The target is a Rho-GAP domain-containing protein. Its binding site combines loops with parts of helices and strands, and offers both nonpolar and acidic side chains.

Target sequence: MNGIVKVFMPRAAYEDSLMHITFTDDAPVFDGSSLTVRFNACVDGEPVACEISAEALEDHFGADSPLEDVLISAFERGRARIRSVCAEALDQNGGESVILHSGLFRVEGMESDRRLKT

Starting design, an 81-residue minibinder: MGEILKVVEIVKEDPEYLLEQFKLNKDKLSKLDYKMVSTVYIMAKDGEESPSVRDYFERRFNKISEEERKKIVEIVLKLIQ

Modelled complex:
């Protein structure tokens, strides 16, 4: 039984691991129409709008309700981890905007010591 | 579910009044009640224009018991009387 393993999956077109992703210090903005908090990344020098859902903030960042001030406060407390997950999501999405839903966040020990620095 | 939707319609007349009243009483609400009253507020404020808010409202209210829904109706009505 040899395994047909041919293979490891072909990484698709060799995902662009060379993308250069950073984040700006802009204040996050609540969007009641989509029930998200918006913030900006910069991907290879171009601004890209990103969002995180209220449910992700409630599930992983301590938001006790879907109110704007509660969600923004949770975003600020979790900013480093949100940016880290966002960078991975942007990389997987070819550098195009993403909405971070609750399933993209792992339950880890508070995110390791590798935090994004401003 | 029909009762809480009628309450949402009442709150639409001045959602910000509910927000103000329930924040003043935050320490008197359980965590669940606080979350559910907040959910009534955002449904009243944004639910007609936002499918995301309507979906969130439905998921949150479908997870709680009928007795808790009736409790939330009573809490909201008392807050805005």
């Amino acid at each position: 039984m040899n395994g047909i393993v041919k293979v490891f999956m072909p990484r698709a077109a060799y995902e662009d691991s060379l993308m250069h992703i950073t984040f700006t210090d802009d204040a996050p903005v609540f969007d009641g129409s989509s029930l998200t908090v918006r913030f900006n990344a910069c991907v290879d020098g171009e601004p890209v709008a990103c969002e995180i859902s209220a449910e992700a903030l409630e599930d992983h960042f301590g938001a006790d309700s879907p109110l704007e001030d509660v969600l923004i406060s949770a975003f600020e407390r979790g900013r480093a981890r949100i940016r880290s997950v966002c960078a991975e999501a942007l990389d997987q999405n070819g550098g195009e905007s993403v909405i971070l839903h609750s399933g993209l966040f792992r339950v880890e020990g508070m995110e390791s010591d590798r935090r994004l620095k401003t | 579910m029909g009762e809480i939707l009628k309450v949402v319609e009442i709150v639409k007349e001045d959602p910000e009044y509910l927000l103000e009243q329930f924040k003043l009483n935050k320490d008197k609400l359980s965590k669940l009640d606080y979350k559910m009253v907040s959910t009534v507020y955002i449904m009243a404020k944004d639910g007609e224009e936002s499918p995301s808010v309507r979906d969130y409202f439905e998921r949150r209210f479908n997870k709680i018991s009928e007795e808790e829904r009736k409790k939330i109706v009573e809490i909201v009505l008392k807050l805005i009387q």

In the starting complex, binder helices 2, 3 and 4 cover the target's nonpolar Leu35, Pro66 and Leu67, while basic binder residues pair with the target's Glu55, Glu58 and Asp69. All structures and outcomes here come from computer predictions, and nothing is measured in a lab. Each variant is made from the running best, initially the starting design, and compared with it.

## Variant 1: Y56I

Q: What does Y56I, in binder helix 4, do?

A: Predicted binding is greatly reduced. Tyr56 lies against the target's Leu35, Glu55, Glu58 and Pro66 and hydrogen-bonds to Glu58. With isoleucine, the binder cannot be placed reliably, perhaps because a short, branched side chain cannot cover the same surface.

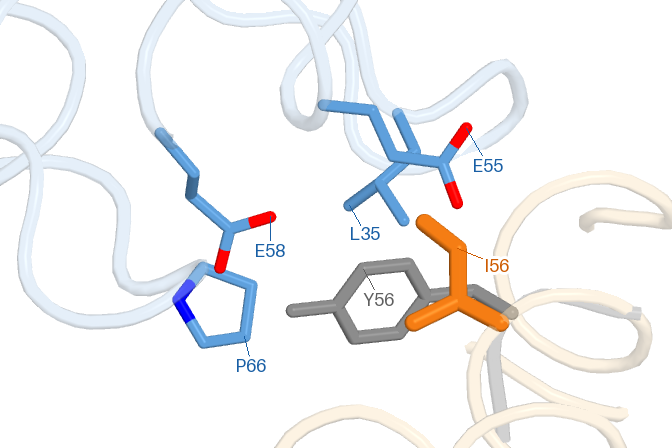
Y56I laid onto the earlier pose, with the old side chain gray, the new one orange and target Leu35, Glu55, Glu58 and Pro66 blue. The close-ups each come from a single predicted structure, whose polar contacts are dashed; a bond that most other predictions lack is treated as absent in the text.

## Variant 2: F22M, Y56S, R60Y

Q: How does F22M in helix 2 fare alongside Y56S and R60Y in helix 4?

A: The set is predicted to be strongly deleterious. It removes the Phe22 ring from target Leu67, the Tyr56 ring from its patch and the Arg60 salt bridge to target Glu58. No dependable complex emerges, and the blame cannot be divided.

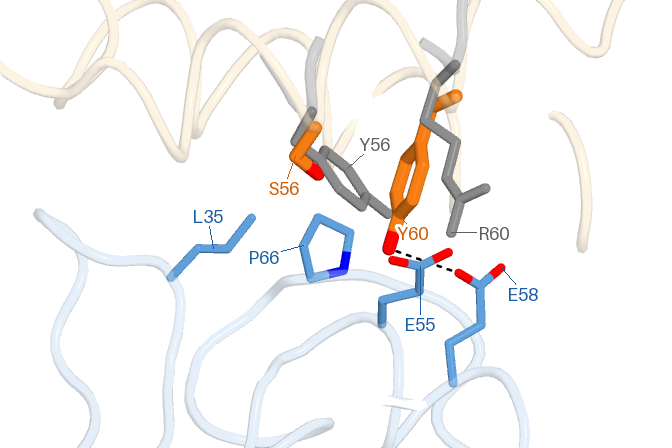
Y56S and R60Y beside target Leu35, Glu55, Glu58 and Pro66.

## Variant 3: S38Y, I42L, D46I

Q: What follows from S38Y, I42L and D46I, all in helix 3?

A: Predicted affinity decreases sharply. Beforehand, Ser38 meets the target's Pro66 and Leu67, Ile42 meets its Leu35 and Pro66, and Asp46 grazes its Gly32. The new arrangement is uncertain. Tyrosine may crowd the space serine occupies, though it is not tested alone.

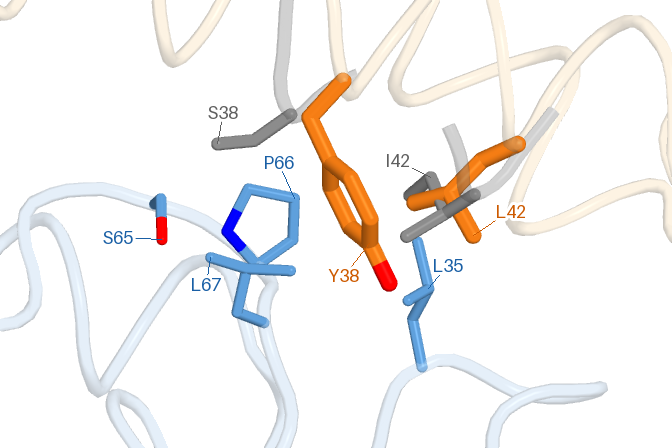
S38Y and I42L near target Leu35, Ser65, Pro66 and Leu67.

## Variant 4: L19Y, S38L, I42M

Q: What happens when L19Y in helix 2 accompanies S38L and I42M?

A: The trio is predicted to weaken binding severely. Leu19, Ser38 and Ile42 together surround the target's Pro66 and Leu67. Reshaping all three may spoil the fit around that loop, but there is no trustworthy pose to inspect.

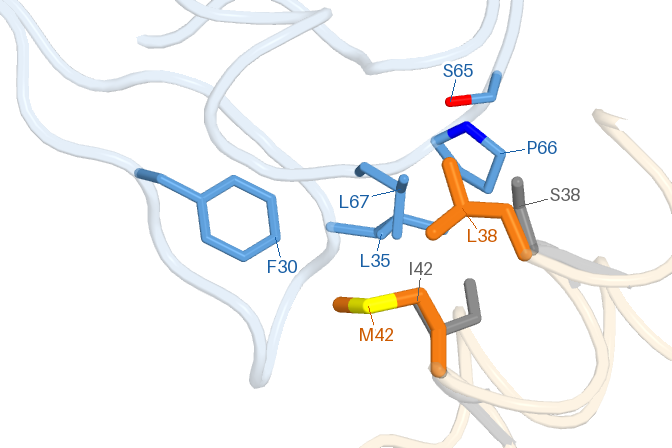
I42M and S38L laid onto the earlier pose, with target Phe30, Leu35, Ser65, Pro66 and Leu67.

## Variant 5: Y56E

Q: How does the design respond to an acidic side chain, through Y56E?

A: Predicted binding is much reduced, and the binder's placement becomes unclear. Glutamate gives up the ring's contact with target Leu35 and Pro66, and its charge is probably repelled by target Glu55 and Glu58.

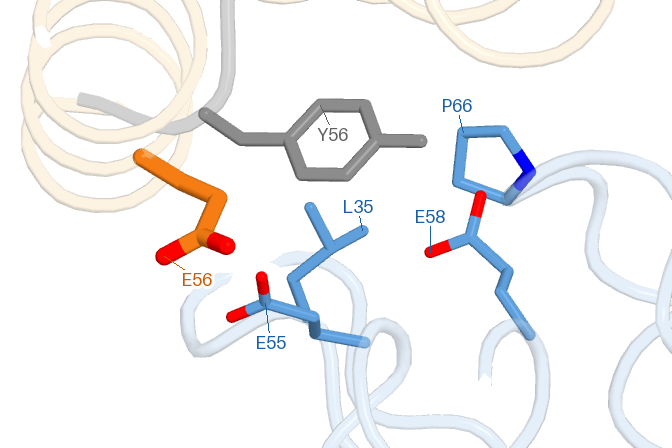
Y56E among target Leu35, Glu55, Glu58 and Pro66.

## Variant 6: I42D

Q: What is the effect of I42D in helix 3?

A: It is predicted to be highly deleterious. Ile42 rests on the target's Leu35 and Pro66, whereas the aspartate variant finds no convincing docking. Burying a charge against nonpolar groups costs it its surrounding water, a likely cause.

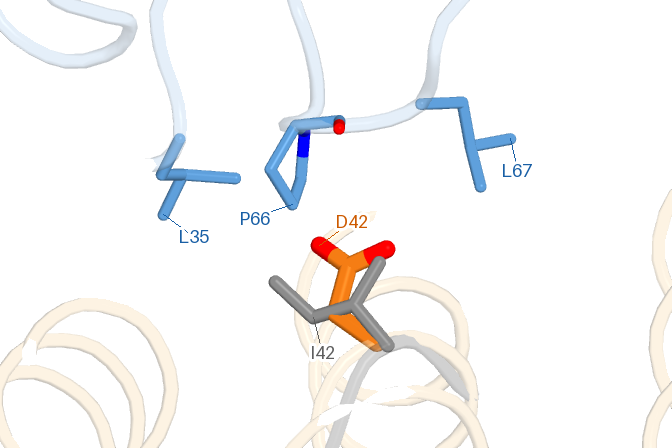
I42D laid onto the earlier pose, near target Leu35, Pro66 and Leu67.

## Variant 7: I42Y

Q: What about an aromatic ring at the same position, I42Y?

A: Predicted affinity decreases, though less than with aspartate. The complex is again uncertain. Tyrosine keeps some nonpolar character but may be too bulky for isoleucine's place against target Leu35 and Pro66.

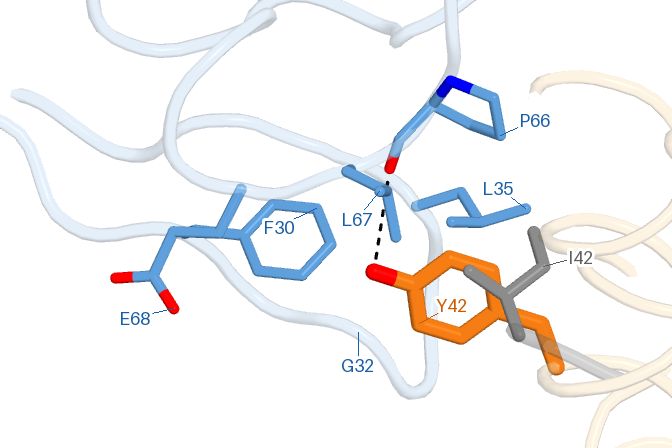
I42Y with target Phe30, Gly32, Leu35, Pro66, Leu67 and Glu68.

## Variant 8: S38W

Q: How does S38W, in helix 3, compare with the running best?

A: It is predicted to weaken binding greatly. The small Ser38 sits against target Pro66 and Leu67, and the tryptophan variant has no reliable pose. There is probably too little room for a double ring.

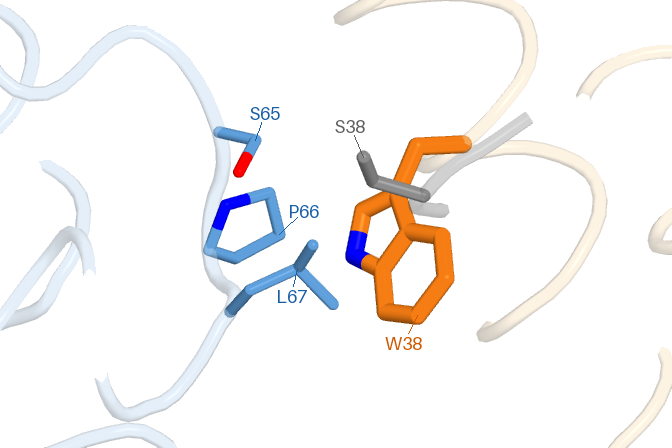
S38W next to target Ser65, Pro66 and Leu67.

## Variant 9: K35D, S38L, S50Q

Q: What comes of K35D and S38L in helix 3, with S50Q in the following loop?

A: Predicted binding is heavily reduced. Lys35 originally forms a salt bridge with target Glu58, and Ser50 hydrogen-bonds to the backbone of target Ser33. Charge reversal, crowding at position 38 and a disturbed hydrogen bond could each contribute, but the new contacts cannot be established.

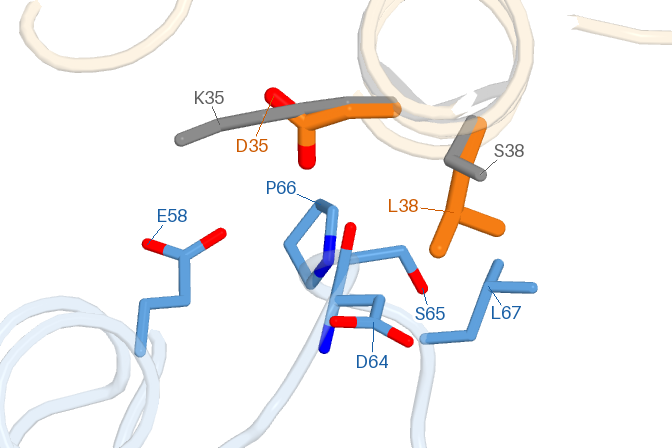
K35D and S38L laid onto the earlier pose, with target Glu58, Asp64, Ser65, Pro66 and Leu67.

## Variant 10: D46Y

Q: What does D46Y, in helix 3, change?

A: Predicted binding is greatly improved. Asp46 only skims target Gly32, while Tyr46 lies against both Phe30 and Gly32. Glycine leaves the backbone exposed, so it and the nearby aromatic residue plausibly make a good seat for a flat ring. Binder Tyr34 also gains contact with target Asp64. D46Y is carried forward in the new running best.

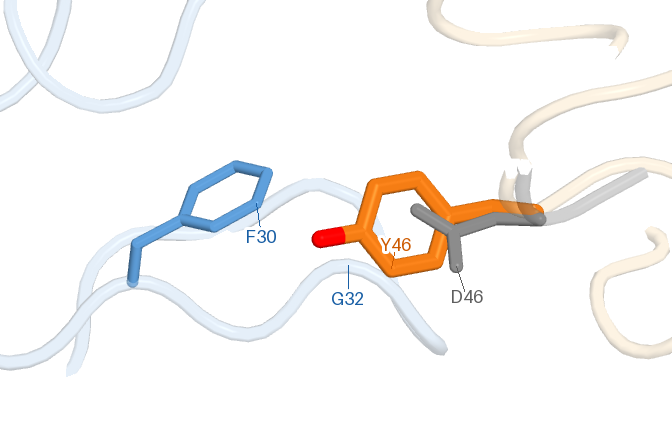
D46Y beside target Phe30 and Gly32.

## Variant 11: T39L

Q: With Tyr46 in place, how does T39L in helix 3 fare?

A: Predicted affinity decreases steeply. Thr39 hardly reaches target Pro66, whereas Leu39 presses against it, and binder Ser52 loses contact with target Ser34. The larger side chain may nudge the binder out of position, so an added contact need not be a gain.

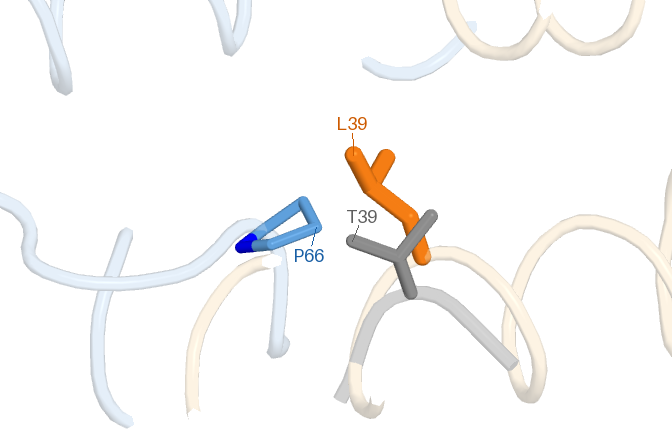
T39L next to target Pro66.

## Variant 12: S38L

Q: What does S38L do on its own?

A: It is predicted to be strongly deleterious. Ser38 touches target Pro66 and Leu67, but Leu38 touches Ser65 and Leu67, and binder Tyr34 loses its contacts with target Asp64 and Ser65. As with tryptophan, extra bulk seems to prevent a close approach to this loop.

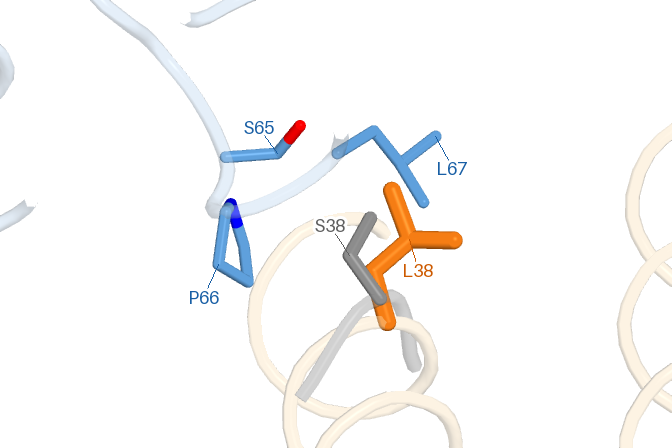
S38L with target Ser65, Pro66 and Leu67.

## Variant 13: Y34Q, S50V, R59E

Q: What is the joint effect of Y34Q in helix 3, S50V in the loop and R59E in helix 4?

A: They are predicted to weaken binding drastically, leaving no credible pose. The Tyr34 ring beside target Asp64 and Ser65 is gone, valine lacks a hydroxyl to offer target Ser33, and glutamate replaces the salt-bridge partner of target Glu55. Any of these may matter.

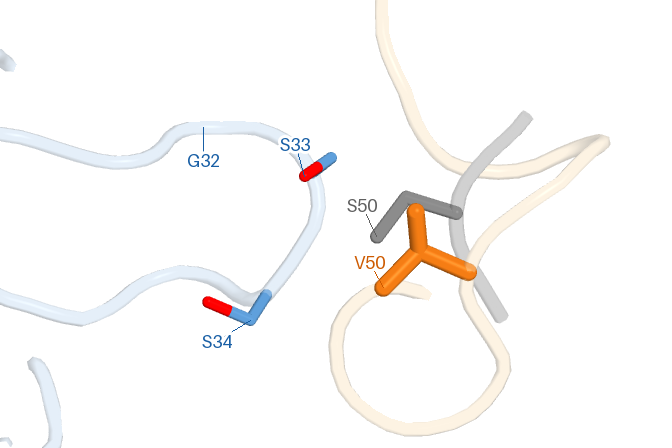
S50V near target Gly32, Ser33 and Ser34.

## Variant 14: S52I

Q: How does S52I, in helix 4, affect the design?

A: Predicted affinity increases. Both serine and isoleucine contact target Ser34, so the contacts alone do not explain the gain. Isoleucine may bury more surface there. S52I joins D46Y in the running best.

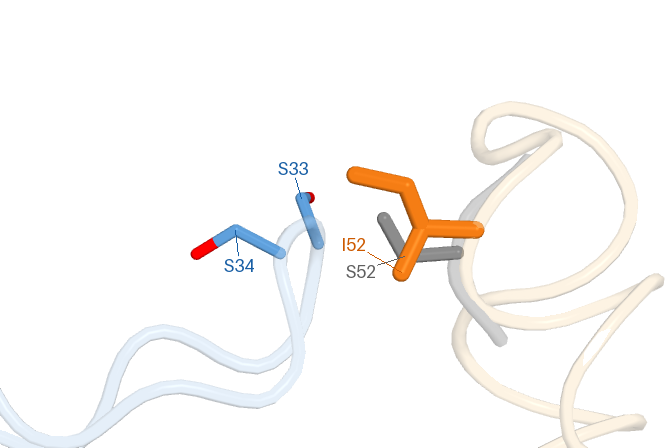
S52I beside target Ser33 and Ser34.

## Variant 15: F22I, Y56F, F61M

Q: What results from F22I in helix 2, with Y56F and F61M in helix 4?

A: The combination is predicted to be beneficial. Phe56 stays against target Leu35, Glu55 and Pro66 but gives up tyrosine's contact and hydrogen bond with Glu58. Ile22 only brushes target Leu67, where Phe22 made firm contact, and position 61 has no lasting target contact before or after. Binder Tyr34 gains a hydrogen bond to target Ser65 and contact with Leu67, suggesting that the interface resettles. No single edit can take the credit, and all three enter the running best.

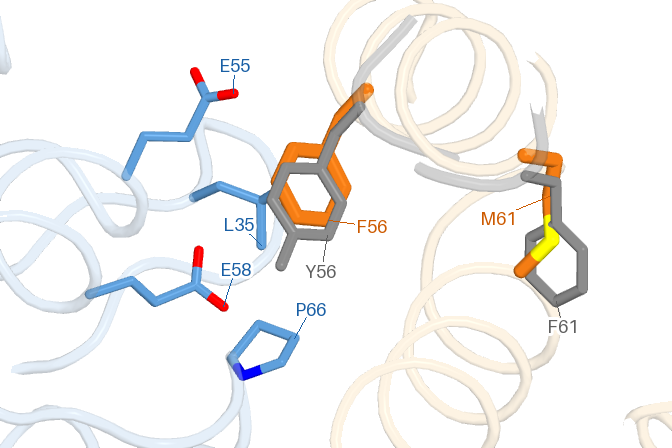
Y56F and F61M, with target Leu35, Glu55, Glu58 and Pro66.

## Variant 16: F56W

Q: What happens when F56W enlarges the ring?

A: Predicted binding is essentially unchanged. Trp56 meets target Leu35, Glu55 and Pro66 just as Phe56 does. Binder Val53 gains contact with target Ser33 while binder Ile42 loses target Leu35, changes that may offset each other. The running best keeps Phe56.

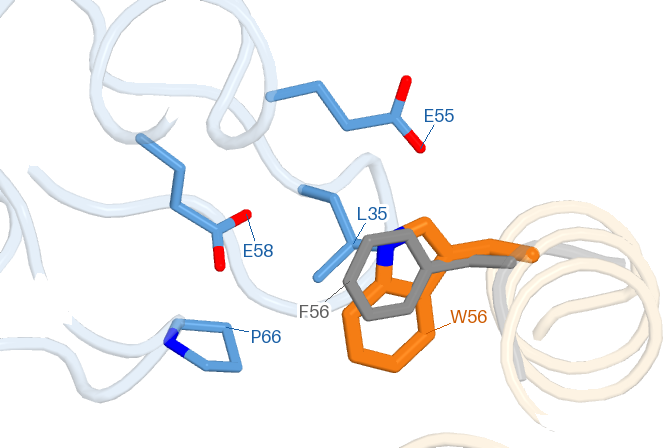
F56W among target Leu35, Glu55, Glu58 and Pro66.

## Variant 17: R59Y

Q: What is the effect of R59Y in helix 4?

A: It is predicted to be roughly neutral. Arg59 forms a salt bridge with target Glu55, while Tyr59 makes no consistent target contact. The bridge apparently adds little, as is common when water competes for the charges. Arg59 stays.

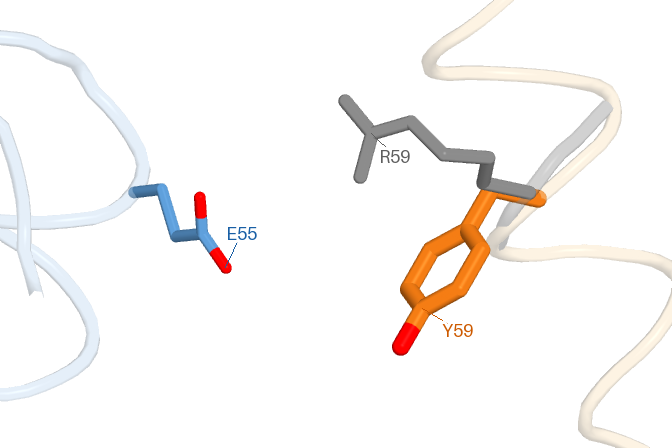
R59Y near target Glu55.

## The overall best

Variant 15 is the overall best. It carries F22I, D46Y, S52I, Y56F and F61M, its interface is modelled with confidence, and its predicted binding is greatly improved over the start.

Its sequence: MGEILKVVEIVKEDPEYLLEQIKLNKDKLSKLDYKMVSTVYIMAKYGEESPIVRDFFERRMNKISEEERKKIVEIVLKLIQ

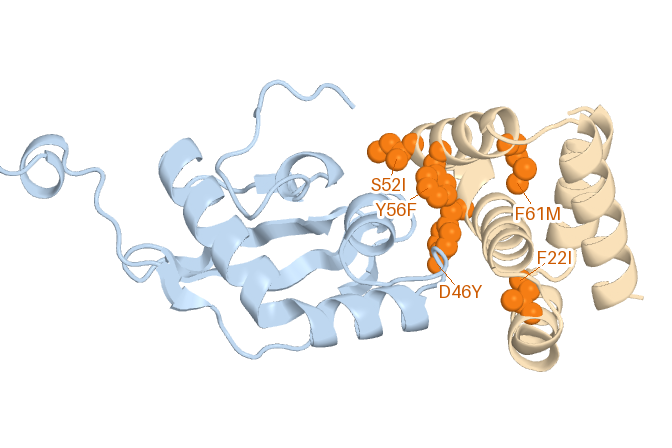
The whole final complex, with the target pale blue, the binder pale orange and side chains that differ from the start as orange spheres.

## What this target wants from a binder

The predictions favor a closely fitted nonpolar core. Binder position 56 needs an aromatic ring over target Leu35 and Pro66: tyrosine, phenylalanine and tryptophan all serve, so the hydroxyl appears dispensable. Isoleucine suits position 42, and binder Leu19, Tyr34 and Tyr41 gather around target Leu67. Beside this core, the predictions favor tyrosine at 46, against target Phe30 and Gly32, and isoleucine over serine at 52, against target Ser34.

The best model also has hydrogen bonds from binder Tyr34 and Ser50, and salt bridges from binder Lys23, Arg59 and Arg60 to target Asp69, Glu55 and Glu58, respectively. Of these, only Arg59 is tested alone, and tyrosine replaces it with little predicted effect.

The predictions argue against bulky side chains at binder positions 38 and 39, where small serine and threonine face the target's Pro66 loop. They also disfavor acidic residues at 42 and 56, tyrosine at 42, and losing the ring at 56.